# Interface edits in a minibinder against fucose isomerase

The target is a bacterial fucose isomerase.

Target sequence: MVKKTTFALFFGNRGFFPAKLMSEARKEISGVLESMGYDYIMPNERATRFGAVENPAEGQIYANFLEKNKGKFGGVILSLPNFGDESGAVAALKNAGVPILIQAYPDELNKMAPSERRDSFCGKFSIMDVFVQYAVPFTILPPHTVSPSSKTFKSQIDYFDRVCRVVNGVNLKNA

Starting binder sequence: MTKEERAEILYKSPDELWEAIKDEKDKKIAIKRIFNALKELKKYAEDKDQLEYVLNMGSSVLNFYLAMRAREEN

This is the structural model for those sequences.
Amino acid sequence: MVKKTTFALFFGNRGFFPAKLMSEARKEISGVLESMGYDYIMPNERATRFGAVENPAEGQIYANFLEKNKGKFGGVILSLPNFGDESGAVAALKNAGVPILIQAYPDELNKMAPSERRDSFCGKFSIMDVFVQYAVPFTILPPHTVSPSSKTFKSQIDYFDRVCRVVNGVNLKNA
Amino acid sequence: MTKEERAEILYKSPDELWEAIKDEKDKKIAIKRIFNALKELKKYAEDKDQLEYVLNMGSSVLNFYLAMRAREEN
């Protein structure tokens, strides 16, 4: 029986967005993974201001967490409850050494004021832009925004698990 | 048109924008497609915040496309 991937959870934050989005995303993403029987790890939520990465210094804290847990996870789920922070994400993940799935929350048309909208789609494409420039590999799946509770996201998780198991299986053979 | 139908058009448009240009090798054609799509999409924006959202989506998709093309050219 092939063991499911353990995921490391990353949450991106742009500081002028509502901070409660981070705690809600942590609950939603971890809850979905638990319901599907996936193990996950994440930093102590007090390790950074909102339990998220919103600048390069917090990115480095996340990178240290991954290094401390090397070998205990096989993939990163990069969740964007809002725009996130490109430089923080690069600092956190440039040396992750495992696949990265980028999930962006959808927006609501009637909540487009800056204090209400997430801008997660734009943040995802901005992070992908800089990941290309820094040669950080990542996995994206359509649709590019997806609610964590959707059947679509659950299918993306199962697909990503297979990607991670292939990549990690090749690495184990070559070790 | 219902509120829900308009929201569906605006929320799915970023995926459609990316699908329309991701494999296009001619940058001028891709840029024209994005601008034409934005011209149509902004008709669904009812205020400046929705318009800003539409323009930001197009800009973000185009910027990523250009980054990918530049990397492929090296």

All structures and binding changes described here are computed predictions, not measurements.

1. With A7->G/P14->A, the binder is predicted to hold the target far more tightly than the starting design does. Both edits shrink helix 1 residues, largely withdrawing them from target L109 and F121, respectively, while binder M68 gains contact with target V132. The smaller residues may let the helices settle better against the target. Both edits are carried forward.

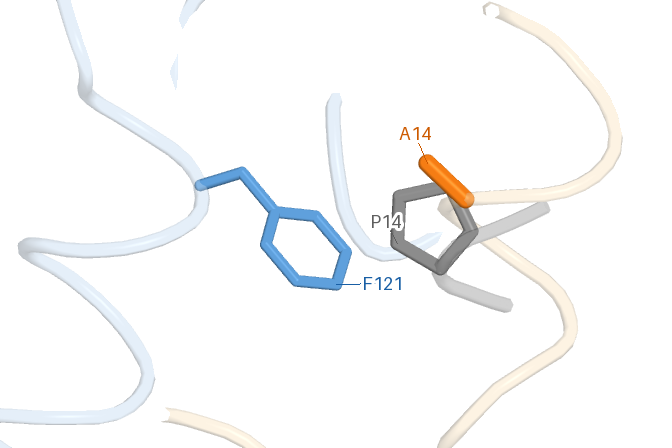
P14->A beside target F121, with the old side chain in gray, the new one in orange and the target in blue. These views use one predicted model apiece and draw its polar contacts as dashes; the text goes by what most predictions agree on, which may be fewer bonds.

2. Assessed against the best design so far, A14->R/E52->R has much weaker predicted binding. Binder R14 reaches target F121 and hydrogen-bonds to T145, but the charge reversal in helix 3 removes the salt bridge from E52 to target R117. Placing two positive charges together plausibly outweighs the new contacts, and the candidate is dropped.

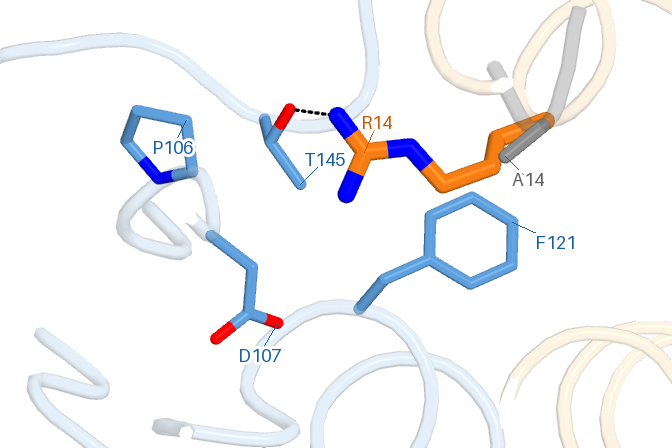
A14->R with target P106, D107, F121 and T145.

3. If L10->F/Q50->F were made, binding would probably be severely compromised. Binder L10 only grazes target L109, while Q50 rests against target L109 and M112. The candidate cannot be placed reliably on the target, so crowding by the two rings is only a possible explanation. Neither edit is kept.

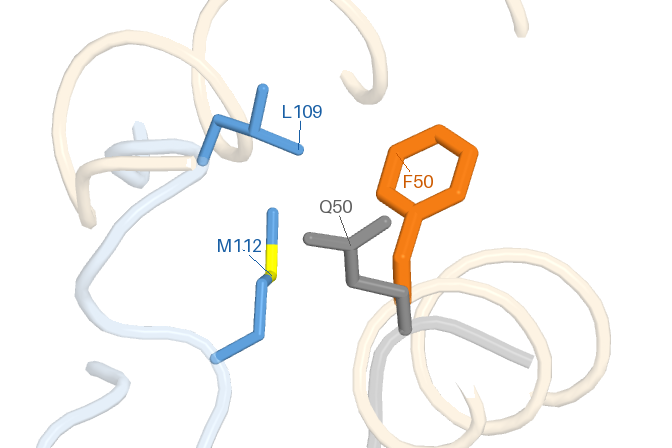
Q50->F overlaid on the earlier pose, with target L109 and M112.

4. Once N63->V/F64->D is introduced, the binder is expected to bind far more loosely. In helix 3, F64 normally lies against a largely hydrophobic target patch of F125, M128, D129, V132 and F138, and N63 just reaches its D129. No dependable complex emerges, perhaps because aspartate brings a charge to nonpolar surface beside another acid. The pair is discarded.

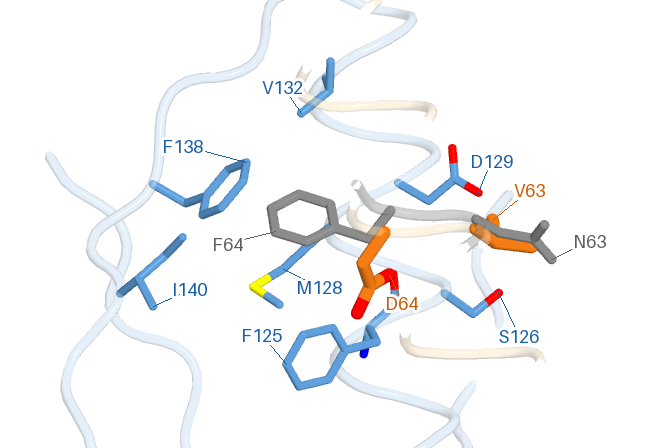
N63->V/F64->D overlaid on the earlier pose, with target F125, M128, D129, V132 and F138.

5. For E19->H/F64->L, modelled binding is much weaker than for the best design so far. In helix 1, H19 trades a hydrogen bond to target H144 for contact with P142. Binder L64 keeps target F125 and M128 but leaves D129, V132 and F138. Either change could be responsible, and neither is retained.

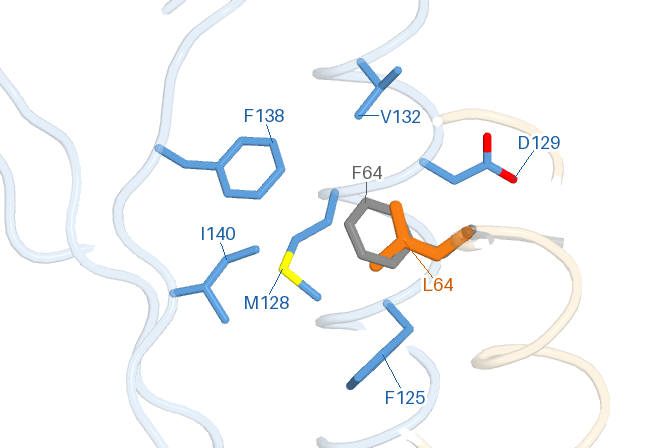
F64->L with target F125, M128, D129, V132 and F138.

6. Making Y11->R/A14->P would be expected to impair binding greatly. Binder Y11 lies against target D107 and hydrogen-bonds to its backbone, whereas arginine only brushes D107 and L109. Proline restores the contact with target F121 found in the starting design. Losing the tyrosine and restoring the proline may both cost something, so both edits are left behind.

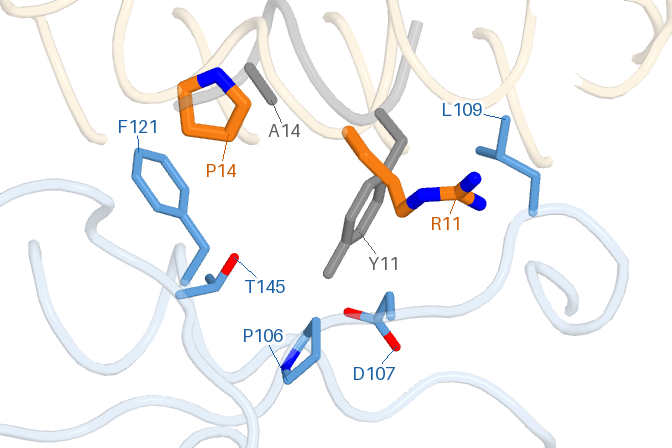
Y11->R/A14->P with target P106, D107, L109, F121 and T145.

7. With Q50->L/N56->A in place, predicted binding is far looser. These helix 3 edits remove two amides, one against target L109 and M112 and the other lightly touching target R117 and C122. Polar groups may suit this edge of the site, but the candidate's placement is too uncertain to tell. It is not carried forward.

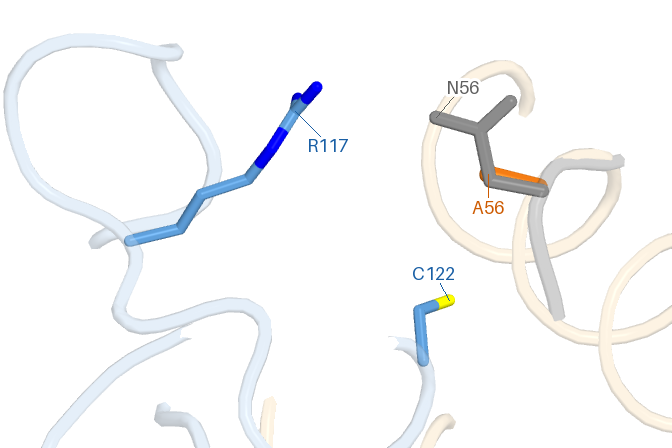
N56->A overlaid on the earlier pose, with target R117 and C122.

8. The E19->N/N56->L candidate is computed to bind less strongly than the best design so far. The shorter N19 loses the hydrogen bond to target H144, while L56, like the asparagine it replaces, only skims target R117 and C122. An uncompensated loss of that bond is a reasonable explanation. Both edits are dropped.

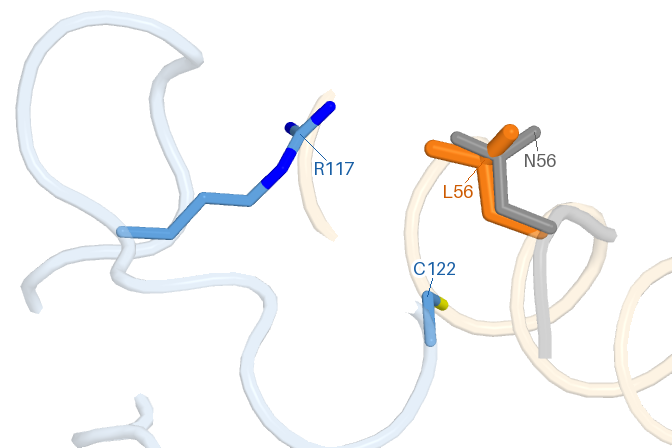
N56->L with target R117 and C122.

9. If M57->L/F64->Y were made, binding would probably be reduced. Binder L57 still meets target F121 and Y64 covers the same patch as phenylalanine, though binder M68 loses target V132. The added hydroxyl may fit the patch poorly, but the contacts explain little here. The pair is set aside.

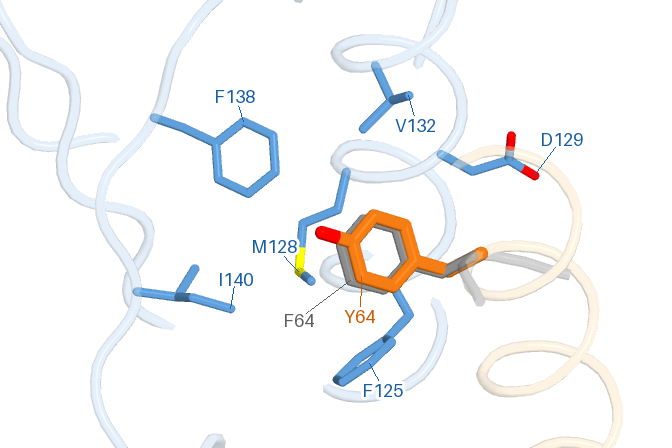
F64->Y with target F125, M128, D129, V132 and F138.

10. Once E40->S/A67->I is introduced, the binder is predicted to bind far more tightly. Position 40, in helix 2, has no persistent target contact before or after. In helix 3, I67 keeps alanine's contact with target D129 and adds V132. Binder N63 now hydrogen-bonds to target D129, and binder D15 meets target F121. Binder Y11 gains a hydrogen bond to target T145 while giving up its packing against D107. Fuller nonpolar coverage of V132 may contribute, although the edits are not tested separately. Both are carried forward.

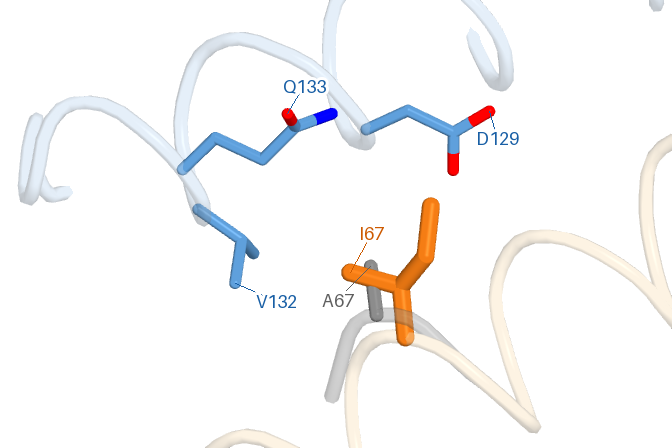
A67->I with target D129, V132 and Q133.

11. Compared with this new best design so far, Q50->A/I67->Y shows much weaker predicted binding. Binder A50 loses a hydrogen bond to the target L109 backbone and most contact with M112, while Y67 keeps target D129 but loses V132. Helix 1 appears to shift: K3 and E4 meet the target loop around N110, and Y11 loses its hydrogen bonds. Neither edit stays.

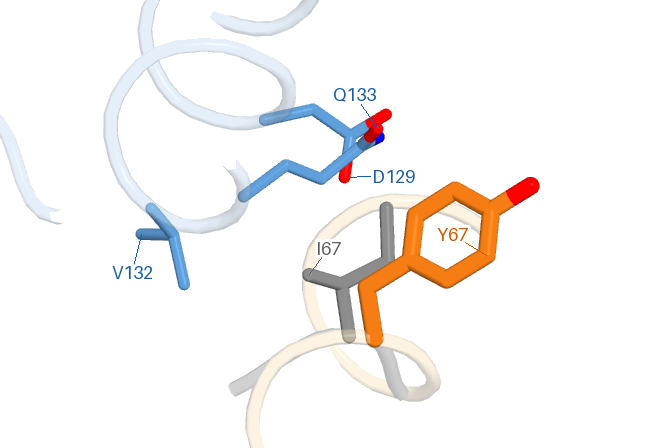
I67->Y with target D129, V132 and Q133.

12. Were S60->M/V61->L made, binding would be expected to suffer badly. In helix 3, M60 keeps target C122 and adds S126, and L61 still meets target F121 and F125. However, binder Y11 moves from target P106 and T145 toward E108, and binder D15 leaves target F121. Extra bulk at the center may displace helix 1. The candidate is discarded.

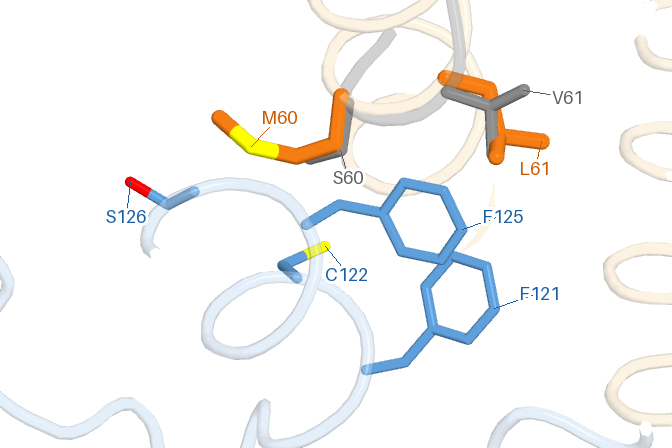
S60->M/V61->L with target F121, C122, F125 and S126.

13. With V61->I/N63->S, the modelled binder holds the target far more loosely. Binder I61 retains target F121 and F125, and S63 still hydrogen-bonds to target D129. Farther away, binder Y11 loses target M112, and binder D15 loses its bond to the target T145 backbone. A larger residue at 61 may again disturb helix 1, though these modest changes do not fully explain the drop. Neither edit is kept.

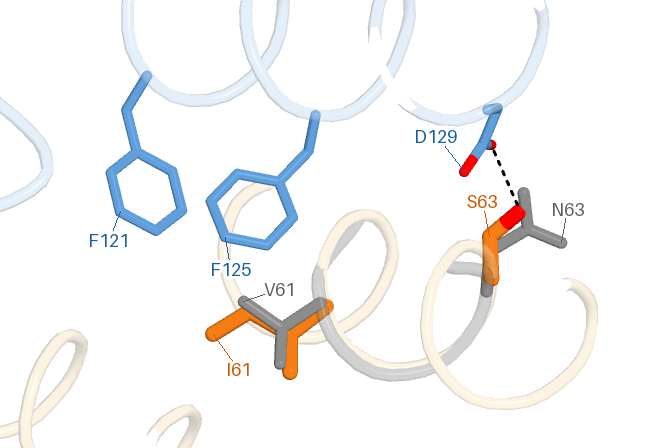
V61->I/N63->S with target F121, F125 and D129.

14. For E19->Y/R71->I, computed binding falls far below that of the best design so far. Binder E19 normally touches target P142 and hydrogen-bonds to H144, while R71, near the end of helix 3, lies against target V132. The candidate has no trustworthy bound arrangement, leaving the cause unresolved, and it is dropped.

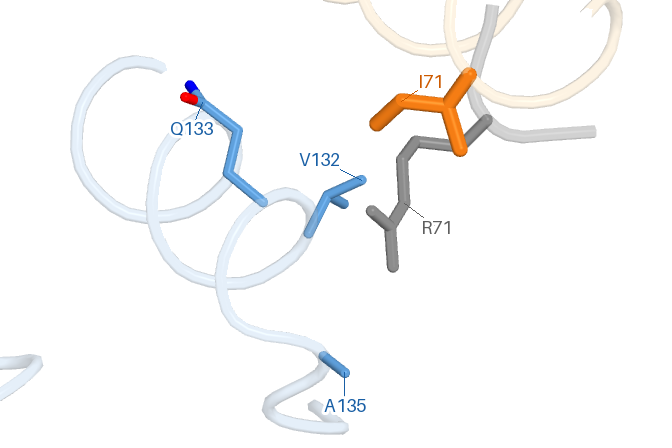
R71->I with target V132, Q133 and A135.

15. If Y11->V/R71->L were made, binding would probably be weakened. Binder L71 preserves contact with target V132, but V11 cannot reach target P106 or hydrogen-bond to D107 and T145, and only grazes M112. Binder Q50 and Y53 also lose hydrogen bonds to target L109 and D107, suggesting that tyrosine 11 helps organize this region. The edits are not retained.

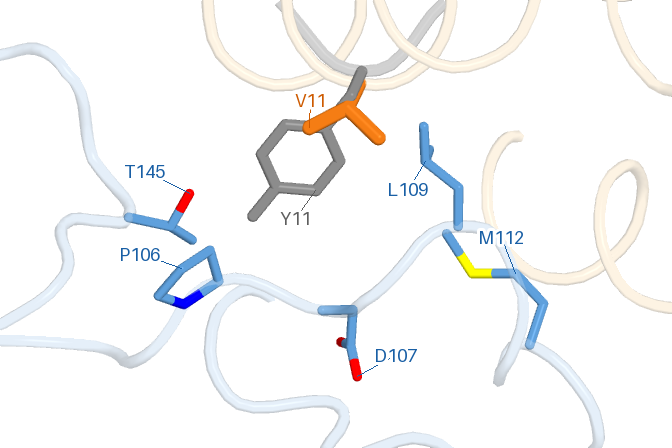
Y11->V with target P106, D107, L109, M112 and T145.

16. Once L10->Q/E19->Y is introduced, predicted binding is far looser, and the binder's position becomes uncertain. Binder L10 has little contact with target L109, so glutamine might instead disturb the binder's own packing. Tyrosine again replaces the glutamate that bonds to target H144. Both edits are set aside.

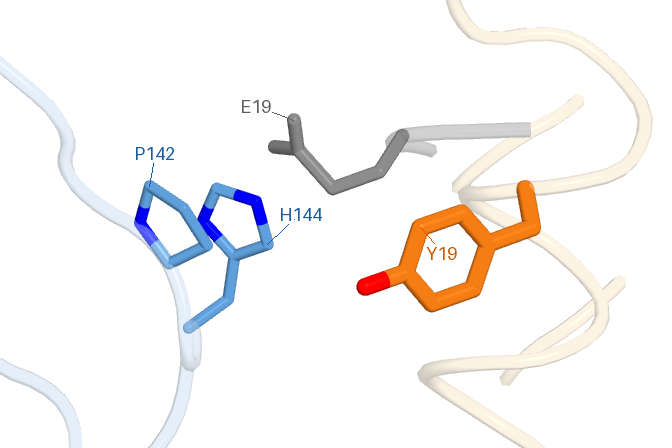
E19->Y overlaid on the earlier pose, with target P142 and H144.

17. The D15->E/F64->N candidate is predicted to bind much less strongly than the best design so far. Binder D15 hydrogen-bonds to the target backbone at H144 and T145 and to the T145 side chain, a geometry that a longer acid may not match. Asparagine at 64 would face mostly hydrophobic surface. No reliable complex is available to check either idea, and the pair is dropped.

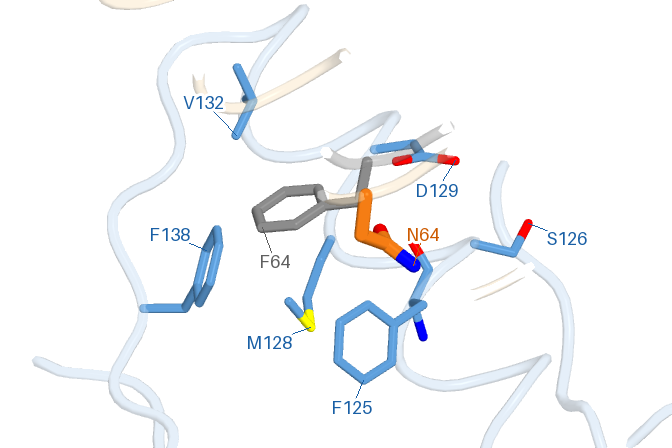
F64->N overlaid on the earlier pose, with target F125, M128, D129, V132 and F138.

18. If F64->V/I67->V were made, predicted binding would be about unchanged. Binder V64 keeps target F125, M128 and D129, and V67 keeps target V132, although binder N63 loses its hydrogen bond. An aromatic ring at 64 thus appears dispensable in this setting, which cautions against blaming leucine alone in candidate 5. The best design so far stays in place.

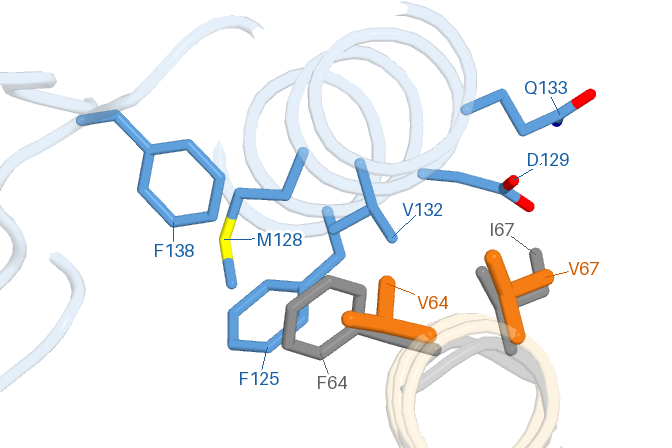
F64->V/I67->V with target F125, M128, D129, V132, Q133 and F138.

The overall best is candidate 10, which carries A7->G/P14->A/E40->S/A67->I and is predicted to bind far better than the starting design, with a confidently modelled interface.

Final binder sequence: MTKEERGEILYKSADELWEAIKDEKDKKIAIKRIFNALKSLKKYAEDKDQLEYVLNMGSSVLNFYLIMRAREEN

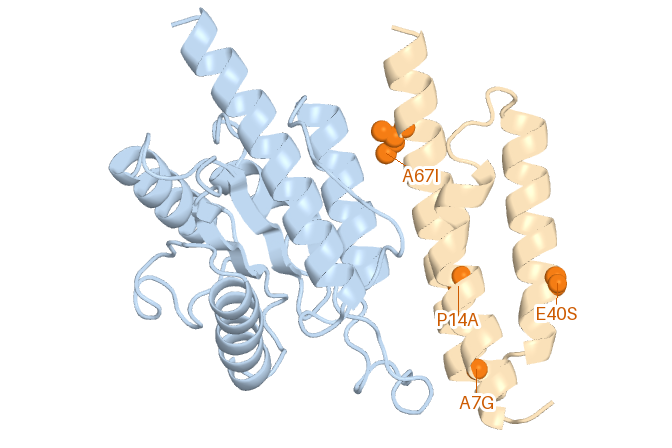
The final complex, with the target in pale blue, the binder in pale orange and side chains that differ from the start as orange spheres.

The predictions favor a nonpolar face on helix 3, with binder M57 and V61 on target F121, position 64 on target F125 and M128, and I67 and M68 on target V132. Phenylalanine and isoleucine suit 64 and 67, and a pair of valines does about as well. Around this face, binder Q50, Y53 and N63 hydrogen-bond to target L109, D107 and D129, respectively, and acidic E52 pairs with target R117. On helix 1, they favor small residues at 7 and 14, tyrosine at 11 bridging target D107 and T145, tryptophan at 18 against target F125 and H144, and the acids D15 and E19 along the target's P142 to T145 loop.

Because every edit is tested in a pair, the cautions for single positions are inferences. The predictions disfavor polar or charged residues at binder position 64, extra bulk at 60 and 61, tyrosine at 67, a positive charge at 52, and replacement of the hydrogen-bonding side chains at 11, 15, 19 and 50.